# Side-chain requirements of a nanobody against a Deinococci terminase

The target is a terminase from Deinococci, or possibly one domain of it. Its binding site is largely helical, mixing hydrophobic side chains with charged and polar ones.

Target sequence: MKELITTEQLQQGLKHYRRIARQDMLRAAETPHPDAFLKHAESRREVYALLGEHAEANDTQAVITRALELYRNLPFVTGTPEHEHPDIKGQENALENFFLLVGLDPKTRREARSKRVKLGDTP

Starting nanobody sequence: EVQLQASGGGLVQAGGSLRLSCAASGRSLYVRNLAWFRQAPGKEREFVTAIKAIDGSTSYTDSVKGRFTISRDNAKNTVYLEMNSLKPEDTAVYYCATGSPRYSGRVGYESGYDYWGQGTQVTVSS

Predicted starting complex, target first:
Amino acid sequence: MKELITTEQLQQGLKHYRRIARQDMLRAAETPHPDAFLKHAESRREVYALLGEHAEANDTQAVITRALELYRNLPFVTGTPEHEHPDIKGQENALENFFLLVGLDPKTRREARSKRVKLGDTP
Amino acid sequence: EVQLQASGGGLVQAGGSLRLSCAASGRSLYVRNLAWFRQAPGKEREFVTAIKAIDGSTSYTDSVKGRFTISRDNAKNTVYLEMNSLKPEDTAVYYCATGSPRYSGRVGYESGYDYWGQGTQVTVSS
Repeated sequence: MKELITTEQLQQGLKHYRRIARQDMLRAAETPHPDAFLKHAESRREVYALLGEHAEANDTQAVITRALELYRNLPFVTGTPEHEHPDIKGQENALENFFLLVGLDPKTRREARSKRVKLGDTP
Repeated sequence: EVQLQASGGGLVQAGGSLRLSCAASGRSLYVRNLAWFRQAPGKEREFVTAIKAIDGSTSYTDSVKGRFTISRDNAKNTVYLEMNSLKPEDTAVYYCATGSPRYSGRVGYESGYDYWGQGTQVTVSS
């Protein structure tokens, strides 16, 4: 098994991502689609907050396991315009950024993505 | 902005069952804490049940344990409250609420939630 970053290193990375999302929220009015941009950034911030909260009482592997569960269960949204489902896109983006932070094997990420149910198949 | 629409209330005899629904629009509830509160006439609004986003764990106020079940359907962006073995003291307006996962330590308090439904009336007759 590949050596994992510590929970402290994980928290530092999540803090960095949260800061970026907050800055995006603050500048959303300057973008072409402010409401969609804001929802995307807010959703990223909330995912990072959730993962940071989980890391307070759990090791890095447990946080990875939880993030994979969240990712597998996230509704899949195909090829939609920027302002359709920006919240779901933000949640997806945040989880994928977290996988990069922890060095998750790309095969594992792809397998988790392939199991997602398309939005609309469960209205 | 999130809009929450609670429904499914009504009049039921003691011992009966109801299922409340709360559908959200404007934002996905997926990574948010979800709760039901209730307010009986002349009383303060009180916590009934919640689901935490961080681990999916549920909590219930003592008077409803074993009778009420909270659940969520992420694809429908909806939270439910199944109420069984209803008693007259369950009579109240029931409110759904959602809150940021950062407030997972406060799911039993109104301060843990930033969006609220307008409520649905549940009346349990003797």

All structures and outcomes here are computed predictions, unverified by measurement. Numbering is sequential along each chain and follows no antibody scheme. Every swap is made in the binder, and each mutant is built from and compared with the reference, the best design so far.

## 1. Positions 31 and 54

The mutant combining valine 31 to glutamine with isoleucine 54 to glutamate is predicted to bind far worse. In the reference, Val31 in CDR1 rests against target Val47 and Leu50, and Ile54 in CDR2 against target Glu53. The mutant has no reliable placement. A polar group on a hydrophobic patch, one acid beside another, or both may be responsible.

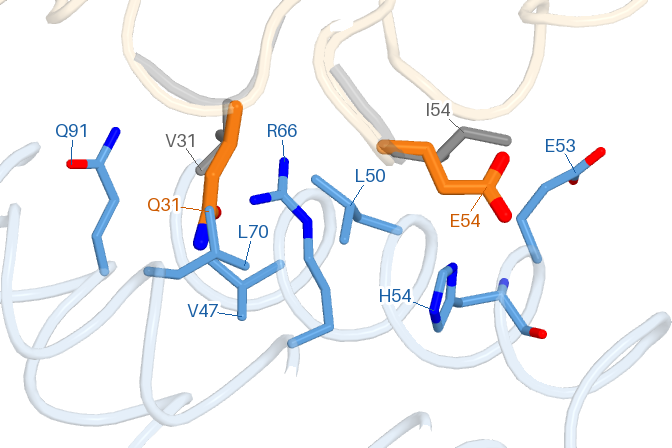
Valine 31 to glutamine and isoleucine 54 to glutamate are overlaid on the reference pose, with old side chains gray, new ones orange and target residues, including Val47, Leu50 and Glu53, blue. Only one of the repeated predictions is pictured each time, with dashes for its possible hydrogen bonds; some don't hold up in repeat predictions, and the text doesn't count them.

## 2. Position 101

Checked in silico, proline 101 to leucine looks like a downgrade. Pro101 in CDR3 lies against target Glu46 and Leu50, whereas the leucine mutant cannot be placed with confidence. Leucine may fit this helical surface less well than a ring does.

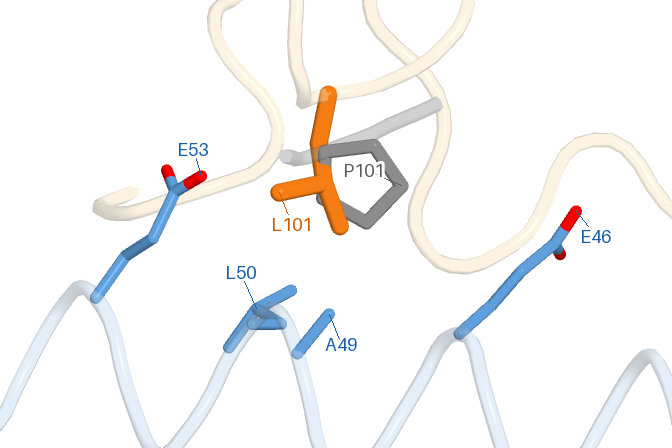
Proline 101 to leucine is shown with target Glu46, Ala49, Leu50 and Glu53.

## 3. Position 105

There is reason to expect that glycine 105 to asparagine leaves binding about the same. Neither residue holds a lasting contact with the target, and the reference stands.

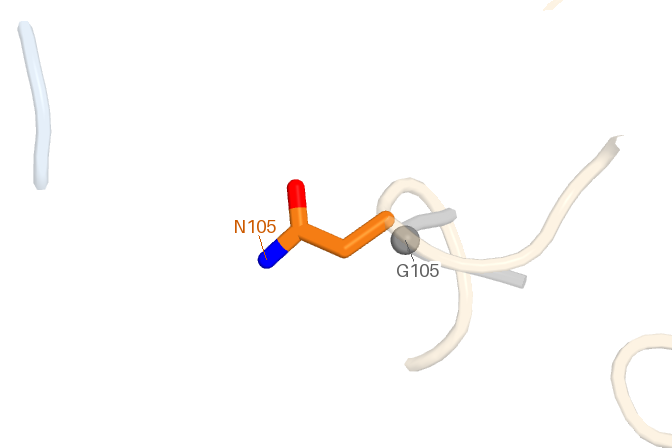
Glycine 105 to asparagine is shown, with no target residue near enough to draw.

## 4. Positions 31 and 55

With valine 31 to tyrosine and aspartate 55 to glutamate, predicted binding is far worse. Asp55 only grazes target Arg66 in the reference, and the mutant yields no dependable complex. Tyrosine may be too large for the space beside target Val47 and Leu50, although the swaps are not tested separately.

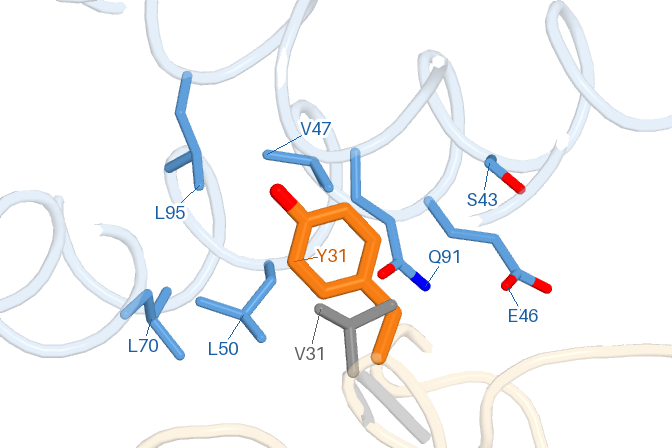
Valine 31 to tyrosine is overlaid on the reference pose near target Val47, Leu50 and Leu70.

## 5. Position 28

In the model, serine 28 to aspartate is a step down. Ser28 sits against target Asp87 and hydrogen-bonds to it through the backbone. The mutant's placement is uncertain, plausibly because the two carboxylates repel.

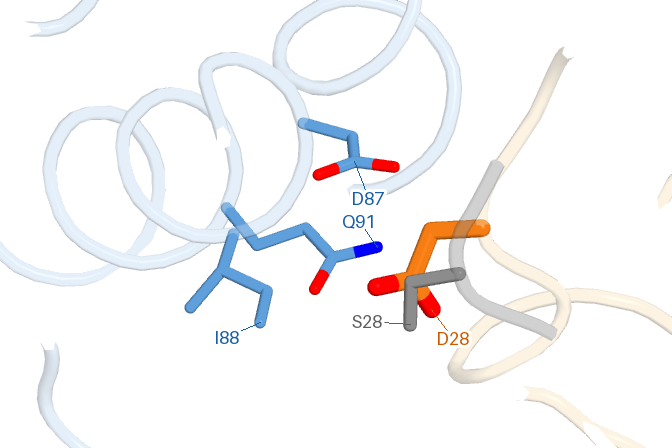
Serine 28 to aspartate is shown with target Asp87, Ile88 and Gln91.

## 6. Position 104

Serine 104 to threonine can be expected to strengthen binding. Ser104 has no stable target contact, while Thr104, a methyl group larger, just brushes target Glu53. So light a contact hardly explains the gain. This mutant becomes the reference.

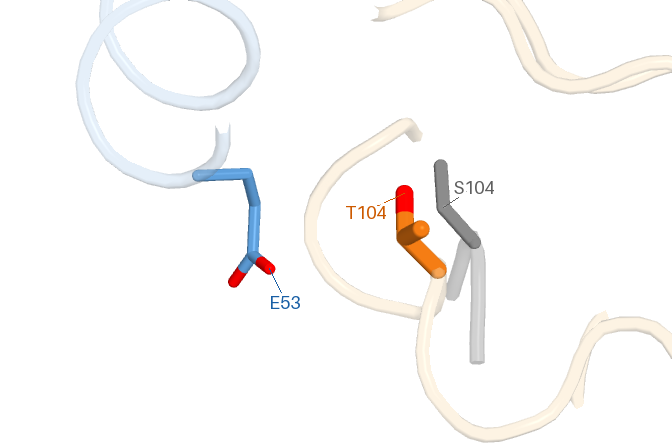
Serine 104 to threonine is shown with target Glu53.

## 7. Position 100

The serine 100 to leucine mutant is predicted to bind far worse. Ser100 only just reaches target Glu46, yet with leucine no convincing complex forms. The position may have little room, or may help shape CDR3.

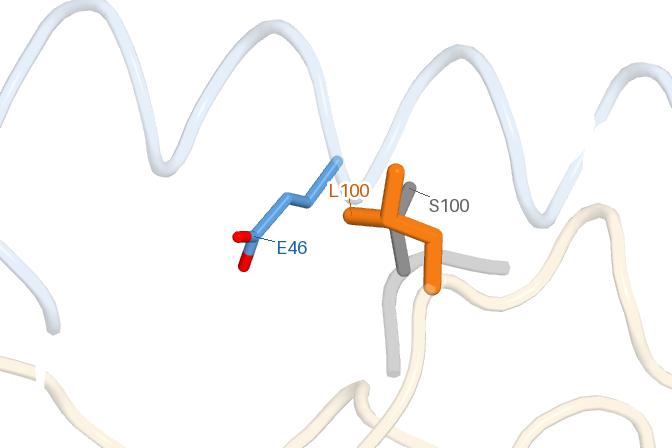
Serine 100 to leucine is shown with target Glu46.

## 8. Position 100

Checked computationally, serine 100 to arginine looks like a severe downgrade. Arginine could in principle turn serine's glancing contact with target Glu46 into a salt bridge, but no reliable arrangement emerges. Since both a hydrophobic and a charged replacement fail, size is a plausible common cause.

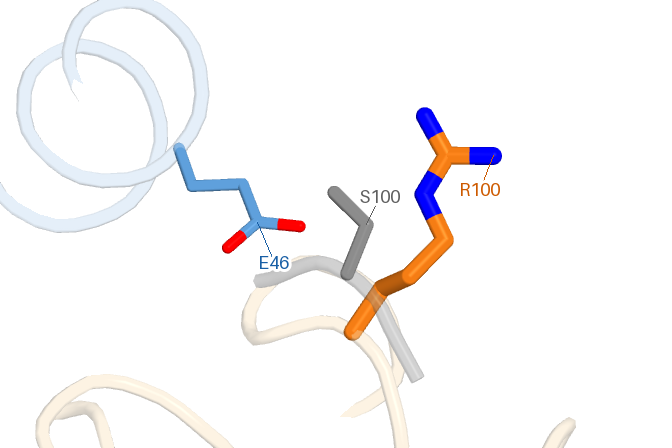
Serine 100 to arginine is shown with target Glu46.

## 9. Position 54

There is reason to expect that isoleucine 54 to leucine weakens binding. Leu54 keeps the packing against target Glu53 and the backbone hydrogen bond to target Arg66, and also meets target His54. These contacts do not explain the loss, though isoleucine's branching near the backbone may suit the loop better.

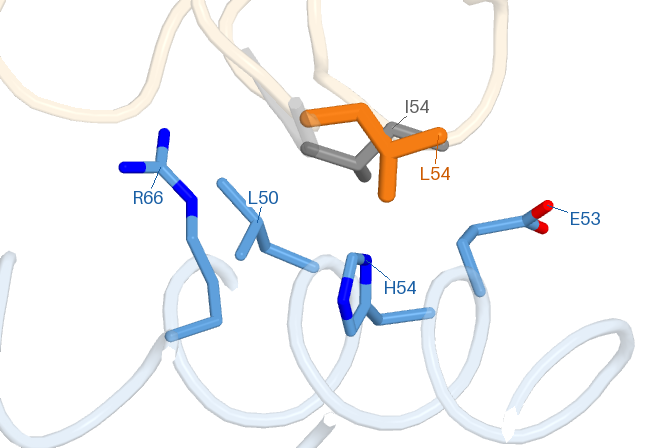
Isoleucine 54 to leucine is shown with target Leu50, Glu53, His54 and Arg66.

## 10. Positions 30 and 101

The mutant pairing tyrosine 30 to leucine with proline 101 to tryptophan is predicted to bind far better. Leu30 gives up tyrosine's hydrogen bond to the backbone of target Leu70, but still packs against target Leu70, Asn73 and Leu74 and now reaches Gln91. Where Pro101 touches target Glu46, Ala49 and Leu50, Trp101 covers target Ala49, Leu50 and Glu53 and hydrogen-bonds to Glu46. An indole offers both a broad face and an NH donor, which seems suited to a helix mixing hydrophobic and acidic residues.

The wider interface also shifts. Binder Asn74 gains a hydrogen bond to the backbone of target Asn73, and binder Ala75 meets target Val117. Binder Arg102 replaces Arg27 and Arg32 as the salt-bridge partner of target Glu46, while binder Val31 loses contact with target Val47. Neither swap can be credited alone, and both pass into the new reference.

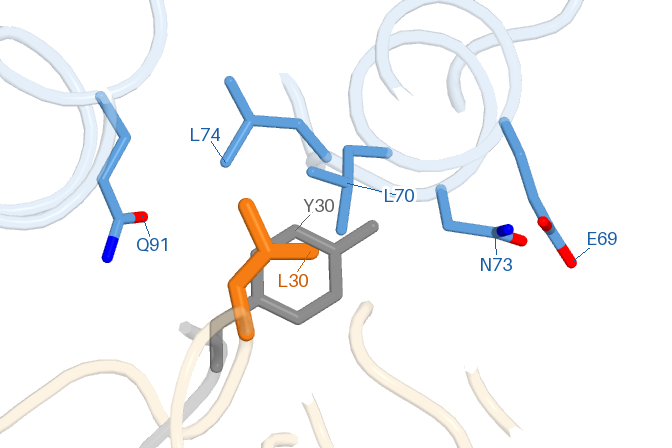
Tyrosine 30 to leucine is shown with target Leu70, Asn73, Leu74 and Gln91.

## 11. Positions 28 and 102

In silico, serine 28 to glycine with arginine 102 to proline is a large step down. In the reference, Ser28 hydrogen-bonds to target Asp87 and Gln91, and Arg102 pairs with target Glu46. The mutant lacks both polar side chains and has no trustworthy placement. Either swap could also disturb its loop's backbone.

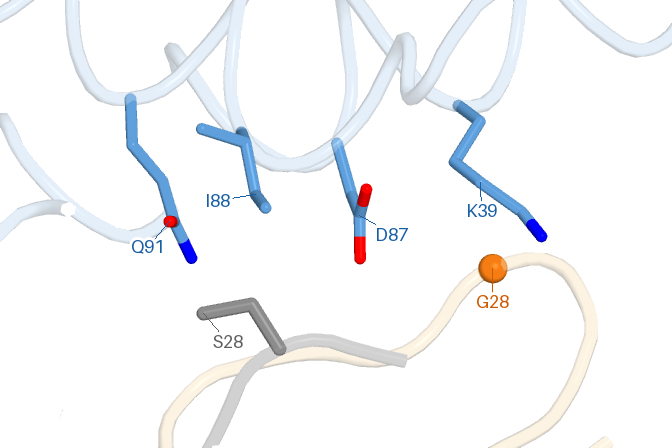
Serine 28 to glycine is overlaid on the reference pose near target Asp87, Ile88 and Gln91.

## 12. Position 31

Valine 31 to isoleucine is expected to make binding stronger. Val31 now touches only target Leu50, whereas Ile31 reaches target Glu46, Val47, Leu50 and Leu70. The added carbon appears to fill a mostly hydrophobic hollow without glutamine's polarity or tyrosine's bulk. Ile31 is carried forward.

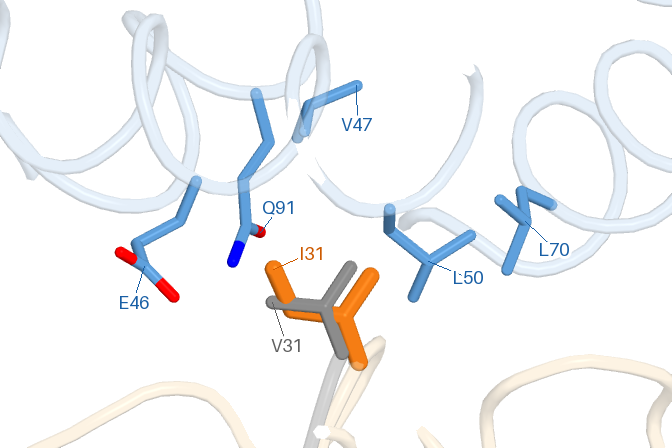
Valine 31 to isoleucine is shown with target Glu46, Val47, Leu50 and Leu70.

## 13. Position 53

For alanine 53 to isoleucine, the prediction is far worse binding. Ala53 makes a backbone hydrogen bond to target Arg66, and the mutant settles into no clear binding mode. A bulkier side chain may prevent the close approach that this bond requires.

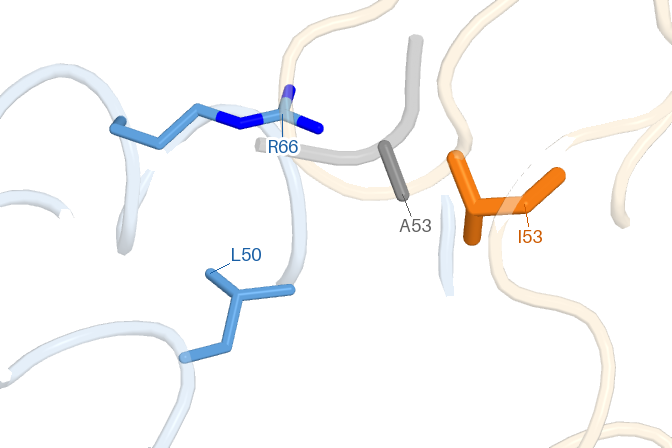
Alanine 53 to isoleucine is overlaid on the reference pose near target Leu50 and Arg66.

## 14. Position 27

When modelled, arginine 27 to asparagine looks like a major downgrade. Arg27 merely skims target Asp87, which does little to explain why the mutant cannot be reliably positioned. Its positive charge may matter at longer range near this acidic surface.

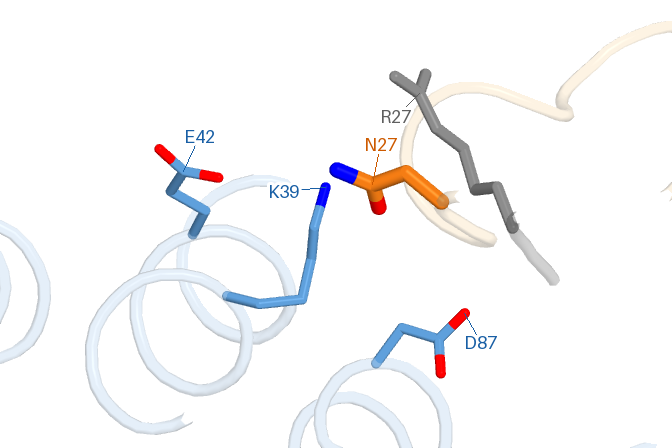
Arginine 27 to asparagine is overlaid on the reference pose near target Lys39, Glu42 and Asp87.

## 15. Positions 31 and 101

There is reason to expect that isoleucine 31 to leucine with tryptophan 101 to proline makes binding far weaker. Leu31 keeps the same partners as isoleucine, but Pro101 retains only target Leu50. Binder Arg102 also loses its salt bridge to target Glu46, and binder Ile54 its contact with target Leu50. This points toward the missing tryptophan, although a cost from Leu31 cannot be excluded.

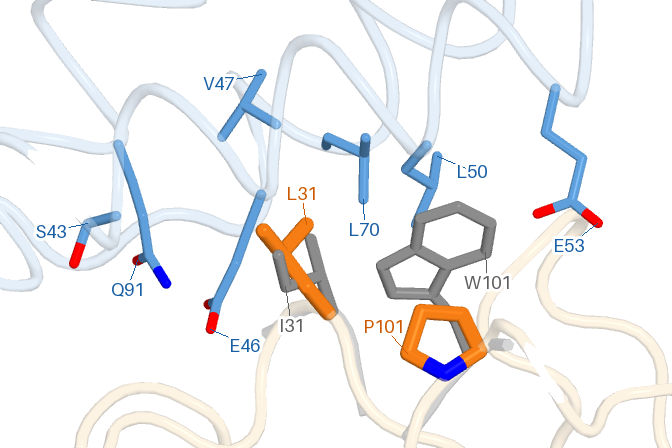
Isoleucine 31 to leucine and tryptophan 101 to proline are shown with target Glu46, Val47, Leu50, Glu53 and Leu70.

## 16. Position 29

The leucine 29 to lysine mutant is predicted to bind far worse. Leu29 has no persistent target contact, so the interface offers no direct explanation for the mutant's uncertain placement. The leucine may instead support CDR1 from within, a role poorly suited to a charged residue.

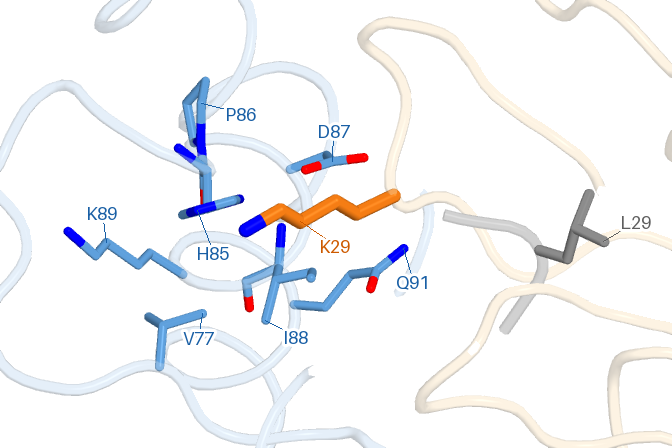
Leucine 29 to lysine is overlaid on the reference pose near target Asp87, Ile88 and Gln91.

## The final design and what the target favors

The best design carries serine 104 to threonine, tyrosine 30 to leucine, proline 101 to tryptophan and valine 31 to isoleucine. It is predicted to bind far better than the starting nanobody, through a confidently modelled interface.

Final sequence: EVQLQASGGGLVQAGGSLRLSCAASGRSLLIRNLAWFRQAPGKEREFVTAIKAIDGSTSYTDSVKGRFTISRDNAKNTVYLEMNSLKPEDTAVYYCATGSWRYTGRVGYESGYDYWGQGTQVTVSS

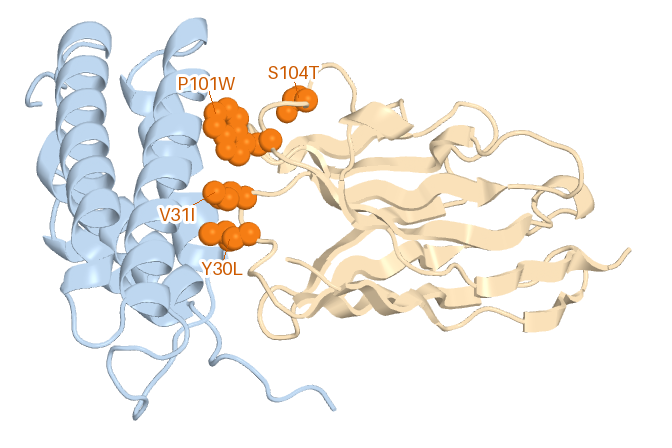
The whole final complex is shown with the target pale blue, the binder pale orange and side chains that differ from the start as orange spheres.

The predictions favor a hydrophobic center, with binder Leu30 and Ile31 against the patch formed by target Val47, Leu50, Leu70 and Leu74. Alongside it, they favor the branched Ile54 and the broad, hydrogen-bonding Trp101 of the binder over target Leu50 and Glu53.

Polar contacts surround this center. Binder Arg102 supplies a positive charge for target Glu46, binder Ser28 bonds to target Asp87 and Gln91, and the backbone of binder Ala53 and Ile54 engages target Arg66. Framework Asn74 and Ala75 extend the interface to target Asn73, Val117 and Gly120.

Elsewhere in the binder, the predictions favor Arg27, Leu29 and Thr104, despite their scant or absent contacts. They disfavor bulk at positions 53 and 100 and an acid at position 28. On the weaker evidence of paired swaps, they also disfavor a polar or large aromatic residue at 31 and an acid at 54.